The binder covered a patch on the ribonuclease P protein component from Nitrospirota where a strand and the loop following it lie beside one face of a helix. Leucine and valine side chains made the middle of the patch nonpolar, while charged and polar residues lined its rim.

Target sequence: MVMTESGDLASKRKSCASSPFPTMTAMSQGGGDRDLFLKRSRDIEYAKKHGSRISTALFTLVICRTDVRDSRVGIVVGKRFGGAVSRNRVKRLFRELTRQLRGQLLPGHALVVFPKRDSIAQPFAVLKEVWLSALQRQRLLHIHED

The starting design, a 70-residue helical minibinder: NPPSEEEKEEMREEIASYAIILRILGRSLPGDPEANRLVREIDYVYKNGTSAEKAKEAYRKMMKLYLENQ

The predicted pose of the binder on its target:
Amino acid sequence: MVMTESGDLASKRKSCASSPFPTMTAMSQGGGDRDLFLKRSRDIEYAKKHGSRISTALFTLVICRTDVRDSRVGIVVGKRFGGAVSRNRVKRLFRELTRQLRGQLLPGHALVVFPKRDSIAQPFAVLKEVWLSALQRQRLLHIHED
Amino acid sequence: NPPSEEEKEEMREEIASYAIILRILGRSLPGDPEANRLVREIDYVYKNGTSAEKAKEAYRKMMKLYLENQ
Repeated sequence: MVMTESGDLASKRKSCASSPFPTMTAMSQGGGDRDLFLKRSRDIEYAKKHGSRISTALFTLVICRTDVRDSRVGIVVGKRFGGAVSRNRVKRLFRELTRQLRGQLLPGHALVVFPKRDSIAQPFAVLKEVWLSALQRQRLLHIHED
Repeated sequence: NPPSEEEKEEMREEIASYAIILRILGRSLPGDPEANRLVREIDYVYKNGTSAEKAKEAYRKMMKLYLENQ
């Protein structure tokens, strides 16, 4: 019997965000951030439709299994979030959270985060702790060895 | 109509996030009796709750207290 409570469906679905040619820049630690982010609206919409959803006090997170080795994060901030200044600020915060994950995300996932208004009311350390805890509870992080 | 397993997991994640926030903010208000009470309340809700509403109310109260002590 296949266990359904452990996210079994995600492992059987064909990828959203799939790319036939992974870029070599994804292997460079000092390179750009292009391979960290999910930016195409088609890929974001696919993840929204087929992924598993969790909700926290500060954001909703959609998790979609993919065939692409590099995991990527899409950040979606709609007009209902607030004015342009607030939307840009929250996008910057989640881009920074994503950059700080470099090398830590388990492969094969497309993540889409929908920040809630309260995310910009928090000290960054609080937002980061909620973010990392959610990723860890969803088994999306490597265990670090120092 | 009992909640699905997915709905239970969503509630768990949401309550856990409120608990994280309250514990961190509570540490910034050491010795405050209401902050201490709210942390105990969220720990209880996290252990026993199936509804995020109690967690959200405790969060709202802690945020008010935190902001008043800036």

Every structure and every change in binding described here was computed, not measured.

At the start, the binder's first helix lay across the patch. Its E14, S17 and Y18 met the target loop at T56 and A57, and its I20, I21 and I24 covered target L58, V126, E129 and V130. At the rim, binder E13 paired with target R137, and Y59, on the binder's third helix, reached target D118 and Q122. Each trial made replacements in the best binder so far, the incumbent, and was judged against it.

Trial 1 was E6D/E14Y/I20E/Y46E. Binder E14 had rested on target T56 and I20 on target E129 and V130, while Y46 only grazed target R137 and E6 had no lasting contact. The variant's affinity was estimated to be far lower than that of the starting design, which stayed. No reliable bound arrangement emerged. I20E was a plausible culprit, since it put a carboxylate beside a target glutamate and valine, but it was not tested alone.

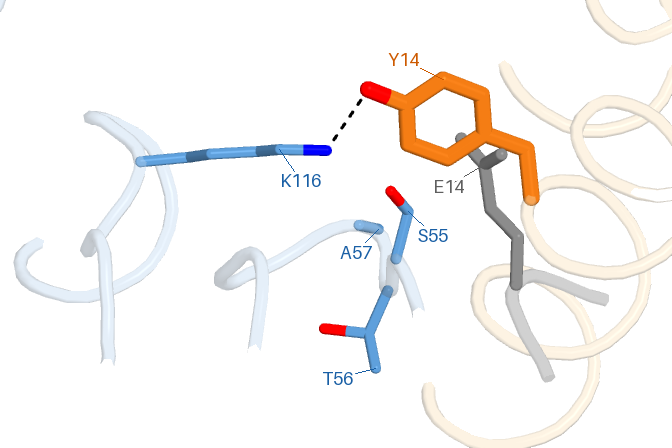
Binder E14Y with target S55, T56, A57 and K116, the old side chain in gray, the new one in orange and the target's residues in blue. Each close-up shows one of several predicted models, with close polar atoms joined by dashes; the text counts only contacts that most of the models share.

Trial 2 made only E14L, changing the first-helix glutamate that lay against target T56. With this replacement, the binder was predicted to bind better, and it became the incumbent. The leucine lay against the same threonine. It probably suited the threonine's methyl group and cost less to shield from water than a charged side chain.

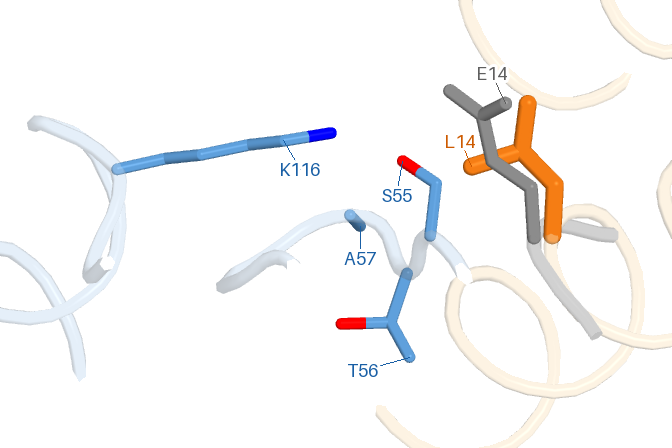
Binder E14L beside target S55, T56, A57 and K116.

Trial 3 combined L14Y/I24G/L25I/Y66Q. Binder L14 had touched target T56, I24 target V126 and E129, and L25 target P123, which binder Y66 also brushed. The set was expected to weaken binding greatly and was dropped. Y14 reached target S55 as well as T56, and binder R27 gained a salt bridge to target E129. However, G24 hardly reached target V126, I25 and Q66 made no stable contact, and binder I21 lost target V130. The loss of nonpolar packing likely outweighed the gains.

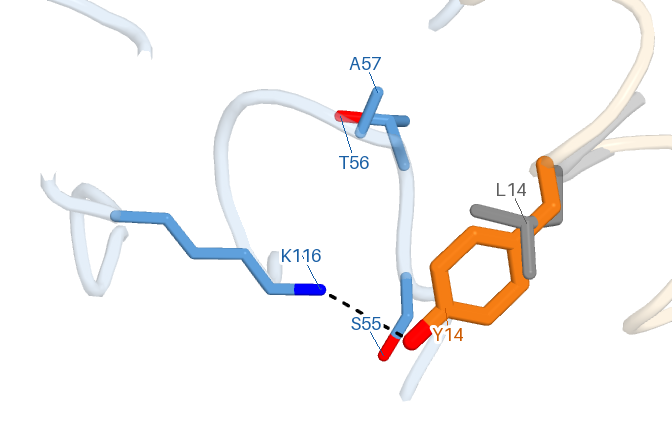
Binder L14Y with target S55, T56, A57 and K116.

Trial 4, L14F/I24P/L25Y/Y66F, changed the same positions, which faced target T56, P123, V126 and E129. Applied to the incumbent, it yielded a much looser predicted binder. The complex was too uncertain for contacts to be read. Proline lacks the amide hydrogen that a helix needs, so P24 may have distorted the first helix, though the larger rings at binder positions 14 and 25 could also have contributed.

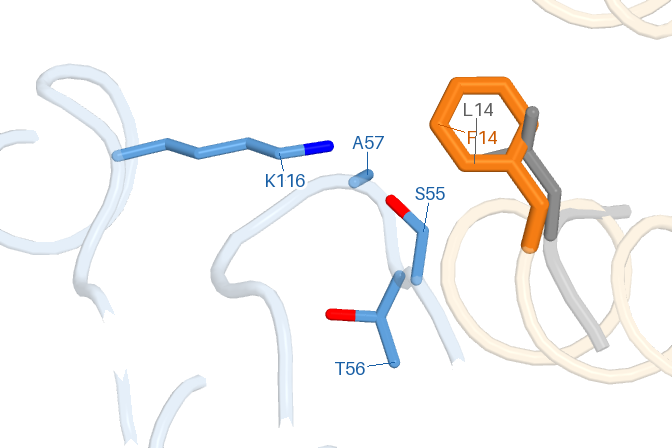
Binder L14F near target S55, T56, A57 and K116.

Trial 5 was Y59W, on the third helix. The tyrosine had leaned on target D118 and hydrogen-bonded to both D118 and Q122. In silico, Y59W lowered affinity, so the incumbent stood. Tryptophan still touched target D118 but made neither hydrogen bond. In these surroundings, the larger ring apparently gained nothing to make up for the missing hydroxyl.

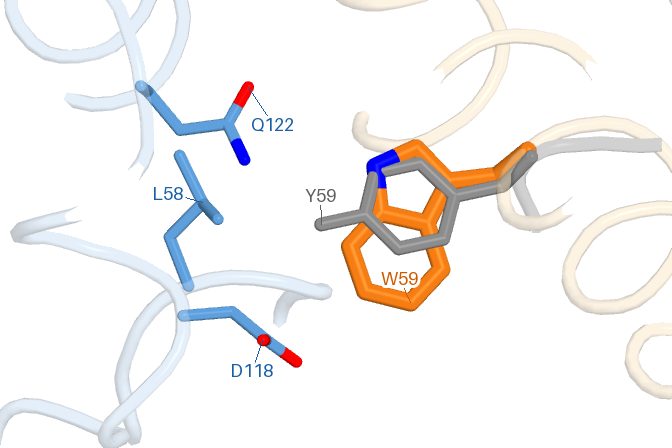
Binder Y59W with target L58, D118 and Q122.

Trial 6 made I20T/G49L/M63F/L67K. Binder I20 had sat against target E129 and V130, M63 had skimmed target A121 and Q122, and G49 and L67 had no regular partners on the target. Estimated affinity was close to that of the incumbent, which was kept. T20 preserved the isoleucine's contacts, perhaps because both side chains branch at the beta carbon. F63 settled against target A121 and Q122, and the other two stayed unengaged. Small gains and losses could have cancelled.

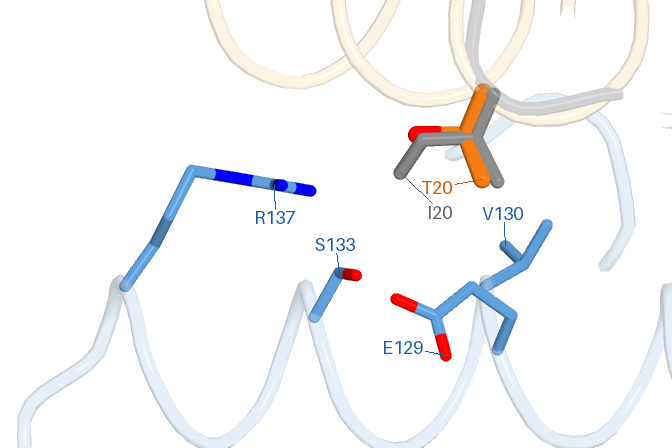
Binder I20T with target E129, V130, S133 and R137.

Trial 7, I24V, shortened a side chain that lay on target V126 and E129. With this change, the binder was predicted to bind about equally well, and the incumbent remained. Valine kept both contacts, and neighbouring binder L25 now reached target V126. A slightly smaller branched, nonpolar residue seemed sufficient here.

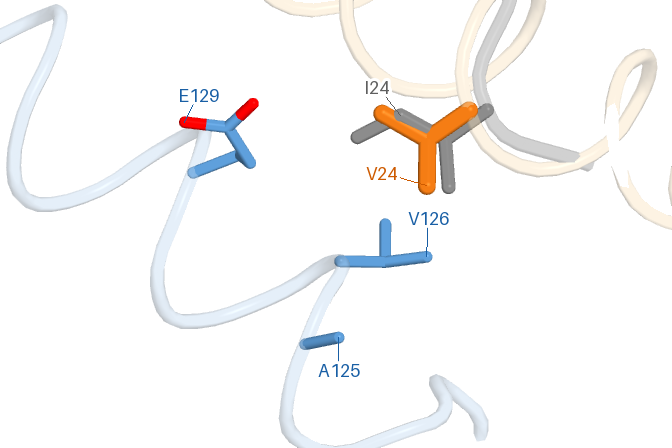
Binder I24V beside target A125, V126 and E129.

Trial 8 was N1P/L14E/I24T/D32S. Binder loop residues N1 and D32 had no persistent target contact, whereas L14 had covered target T56 and I24 target V126 and E129. The combination was expected to weaken binding and was not kept. E14 made a backbone-to-backbone hydrogen bond with target S55, T24 touched target V126 and hydrogen-bonded to E129, and the loop positions stayed uninvolved. Undoing the favourable E14L probably explained at least part of the loss, which the new hydrogen bonds did not offset.

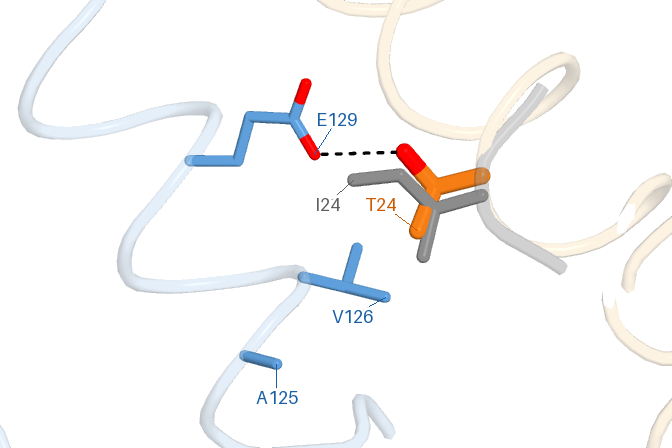
Binder I24T with target A125, V126 and E129.

Trial 9 introduced E13W/I20E/Y59K/M63E. Binder E13 had formed a salt bridge with target R137 and a hydrogen bond with Q138. I20 had met target E129 and V130, Y59 had bonded to target D118 and Q122, and M63 had grazed target A121 and Q122. These replacements yielded a far looser binder in the prediction, with no dependable placement on the target. Likely reasons were the loss of polar partners at both rims and the acid placed next to target E129.

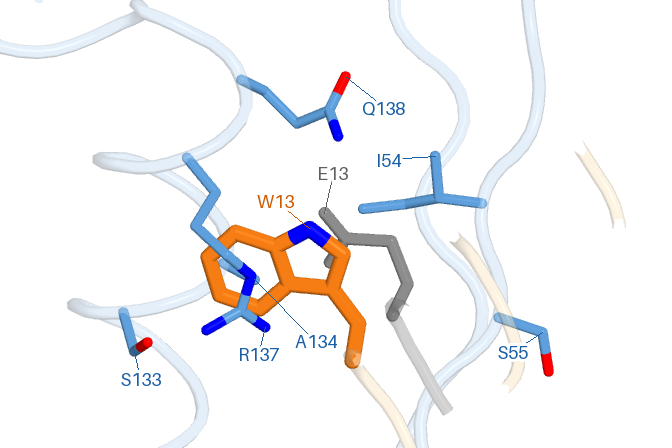
Binder E13W, laid onto the earlier design's pose, with target S55, S133, R137 and Q138.

Trial 10 was D32N, at a binder loop position with no consistent target contact. In silico, it left affinity essentially unaltered, and it was not carried forward. The asparagine found no partner either, suggesting that this charge mattered little to the interface.

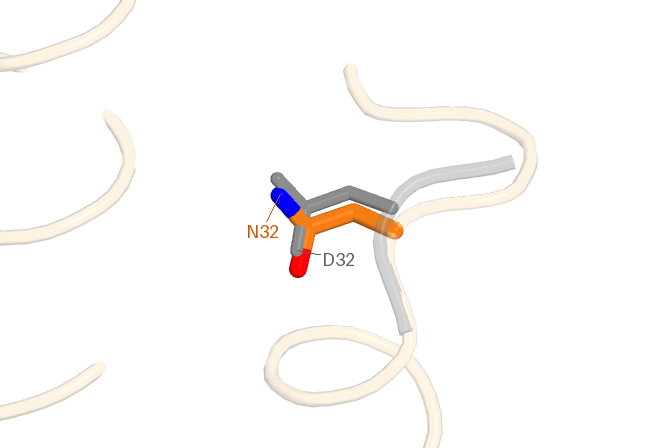
Binder D32N, with no target residue close enough to be drawn.

Trial 11 made E13K/L14M/S17L/M63L. Binder E13 had paired with target R137, L14 and S17 had touched target T56, and M63 had brushed target A121 and Q122. S17 had also hydrogen-bonded to the backbone of target A57. Affinity was estimated to be far below the incumbent's, and the variant could not be placed with confidence. Lysine would face a like charge in target R137, and a leucine side chain cannot make serine's hydrogen bond, so either might have done the damage.

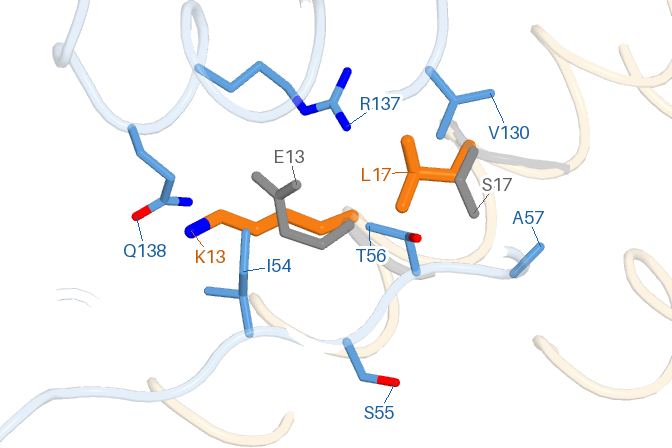
Binder S17L and E13K, laid onto the earlier design's pose, with target T56, A57, R137 and Q138.

Trial 12 was L14M/A16G/I21N/I24L, all on the first helix. Binder I21 had nestled among target L58, V126 and V130. L14 had met target T56, I24 target V126 and E129, and A16 had just reached target R137. With these replacements, the binder was predicted to bind much worse. No trustworthy complex was available to explain why. An amide in the nonpolar centre would be costly to bury, and glycine may have loosened the helix.

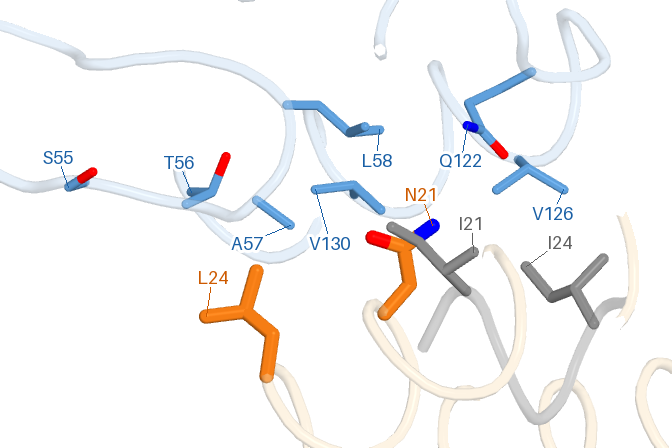
Binder I21N and I24L with target A57, L58, V126 and V130.

Trial 13 combined E13K/A16E/L25N/M63A. Binder E13 had engaged target R137 and Q138, A16 had skimmed that arginine, L25 had rested on target P123, and M63 had lightly touched target A121 and Q122. The set was expected to weaken binding severely, and its binding geometry was unresolved. As in trial 11, reversing the charge opposite target R137 was a suspect, and a new glutamate nearby did not rescue the variant. Making binder position 25 polar may have added to the loss.

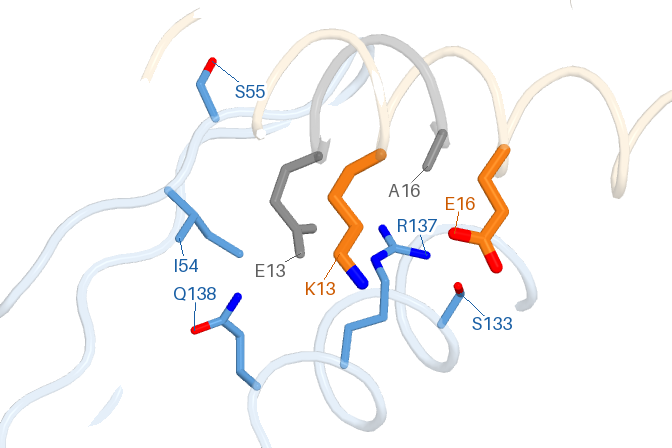
Binder E13K and A16E, laid onto the earlier design's pose, with target S133, R137 and Q138.

Trial 14, E13D/I21V/I24A/Y66L, put a smaller side chain at each position. Binder E13 had bonded to target R137 and Q138, I21 had covered target L58, V126 and V130, I24 had covered target V126 and E129, and Y66 had grazed target P123. The result was a much looser predicted binder. D13 kept the salt bridge but lost its other contacts, V21 touched only target L58, A24 only target V126, and L66 nothing consistently. The interface had probably been thinned with nothing to fill the gaps.

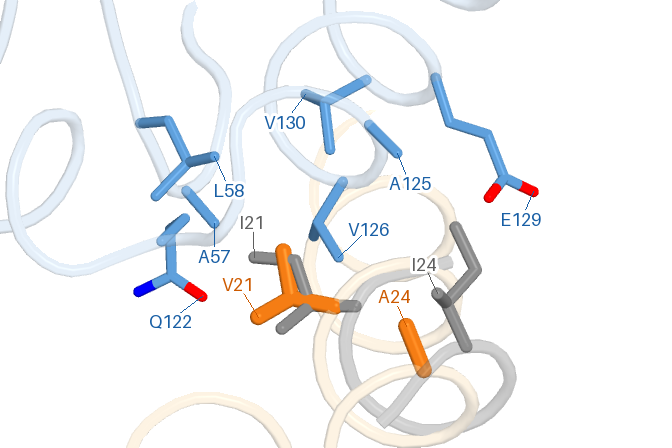
Binder I21V and I24A with target L58, V126, E129 and V130.

Trial 15 was L14R/S17L/Y18F/I21R. Binder L14, S17 and Y18 had lined the target loop at T56 and A57, and I21 had faced target L58, V126 and V130. In silico, affinity fell sharply, and no convincing bound position was found. Arginine at binder position 21 would push a long, charged side chain into the nonpolar centre, while S17L would again remove a hydrogen bond. Their separate effects remained unknown.

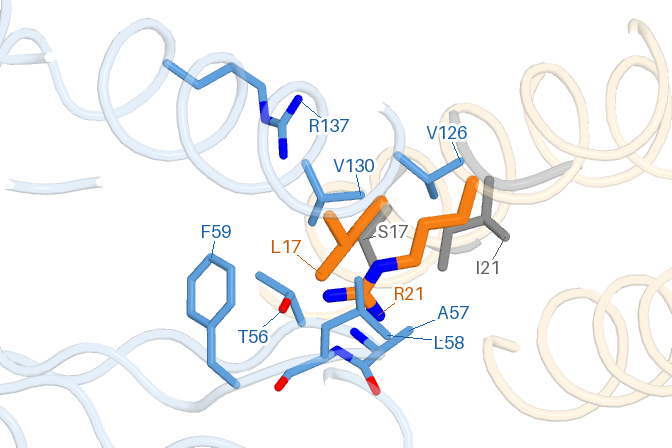
Binder I21R and S17L, laid onto the earlier design's pose, with target T56, A57, L58, V126 and V130.

Trial 16 made Y18A/I20L/L25D/Y66R. Binder Y18 had lain on target A57, I20 on target E129 and V130, and L25 on target P123, with Y66 at that proline's edge. The variant's estimated affinity was far lower than the incumbent's, and its contacts could not be assigned reliably. Charged groups would be poor partners for the proline ring, and alanine would leave target A57 less covered, either of which might account for the drop.

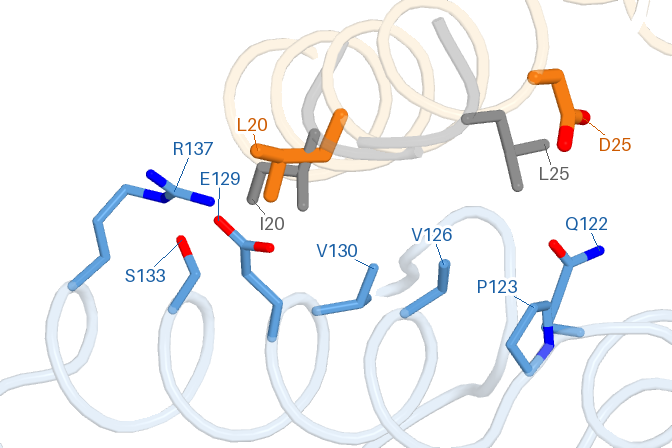
Binder I20L and L25D with target P123, V126, E129 and V130.

Trial 17 was I21A/I24V/Y59W/M63F. Binder I21 had contacted target L58, V126 and V130, and I24 target V126 and E129. Y59 had hydrogen-bonded to target D118 and Q122, and M63 had brushed target A121 and Q122. With these replacements together, the binder was predicted to bind better, and it became the incumbent. A21 only skimmed target V126 and V130, but W59 now lay against target A57, L58, D118 and Q122. V24 met target A125, V126 and E129, F63 rested on target Q122, and binder L25 gained target V126.

Y59W alone had been unfavourable, I24V alone neutral, and M63F part of a neutral set, so the replacements appeared to depend on one another. One reading is that alanine vacated space beside target L58 and tryptophan filled it, whereas trial 14 had made room without supplying a filler. No variant isolated that pairing.

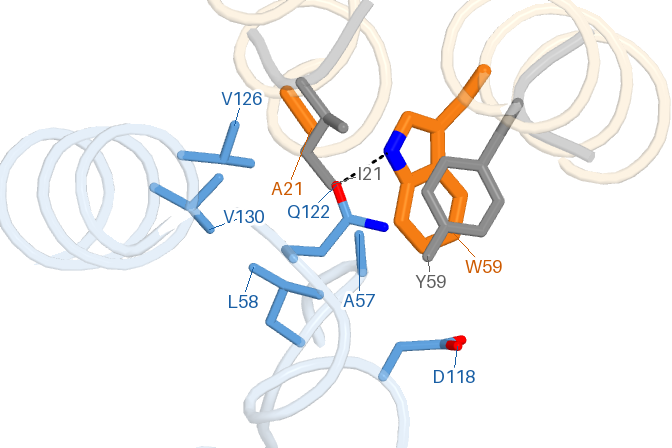
Binder Y59W and I21A with target A57, L58, D118, Q122, V126 and V130.

The best design overall came from trial 17 and carried E14L/I21A/I24V/Y59W/M63F. It was predicted to bind far better than the starting design, with a confidently modelled interface.

Its sequence: NPPSEEEKEEMRELIASYAIALRVLGRSLPGDPEANRLVREIDYVYKNGTSAEKAKEAWRKMFKLYLENQ

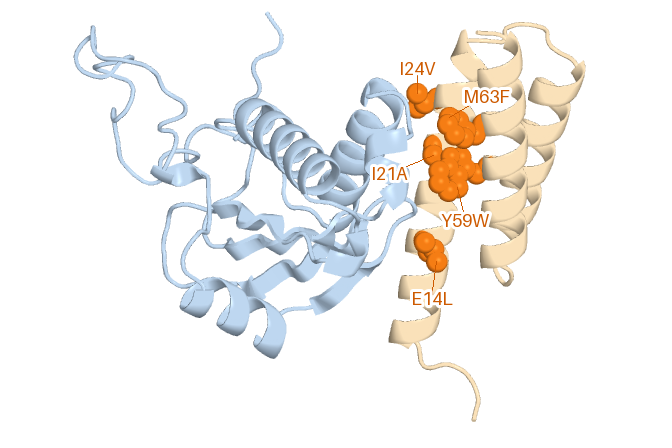
The whole final complex, with the target in pale blue, the binder in pale orange and the side chains that differ from the start as orange spheres.

Against this target, the predictions favoured a helix with a mostly nonpolar face and a few well-placed polar groups. The clearest single preference was leucine over glutamate at binder position 14, against target T56. The best design also kept binder E13 opposite target R137, a small hydrogen-bonding S17 at the backbone of target A57, and Y18 over that same alanine, although these three were only ever changed alongside other positions. Along the target surface from P123 to S133, it used branched side chains at binder positions 20, 24 and 25, with valine serving about as well as isoleucine at 24. From the third helix, tryptophan at 59 was favoured in company with A21, V24 and F63, and tyrosine was preferred without them.

The variants predicted to fare worst suggested what to avoid, with the caution that each carried several replacements: lysine at binder position 13, leucine at 17, an acid at 20, polar or charged residues at 21 and 25, and glycine or proline at 24. Shrinking binder positions 21 and 24 together was favoured only when larger side chains from the third helix came with it.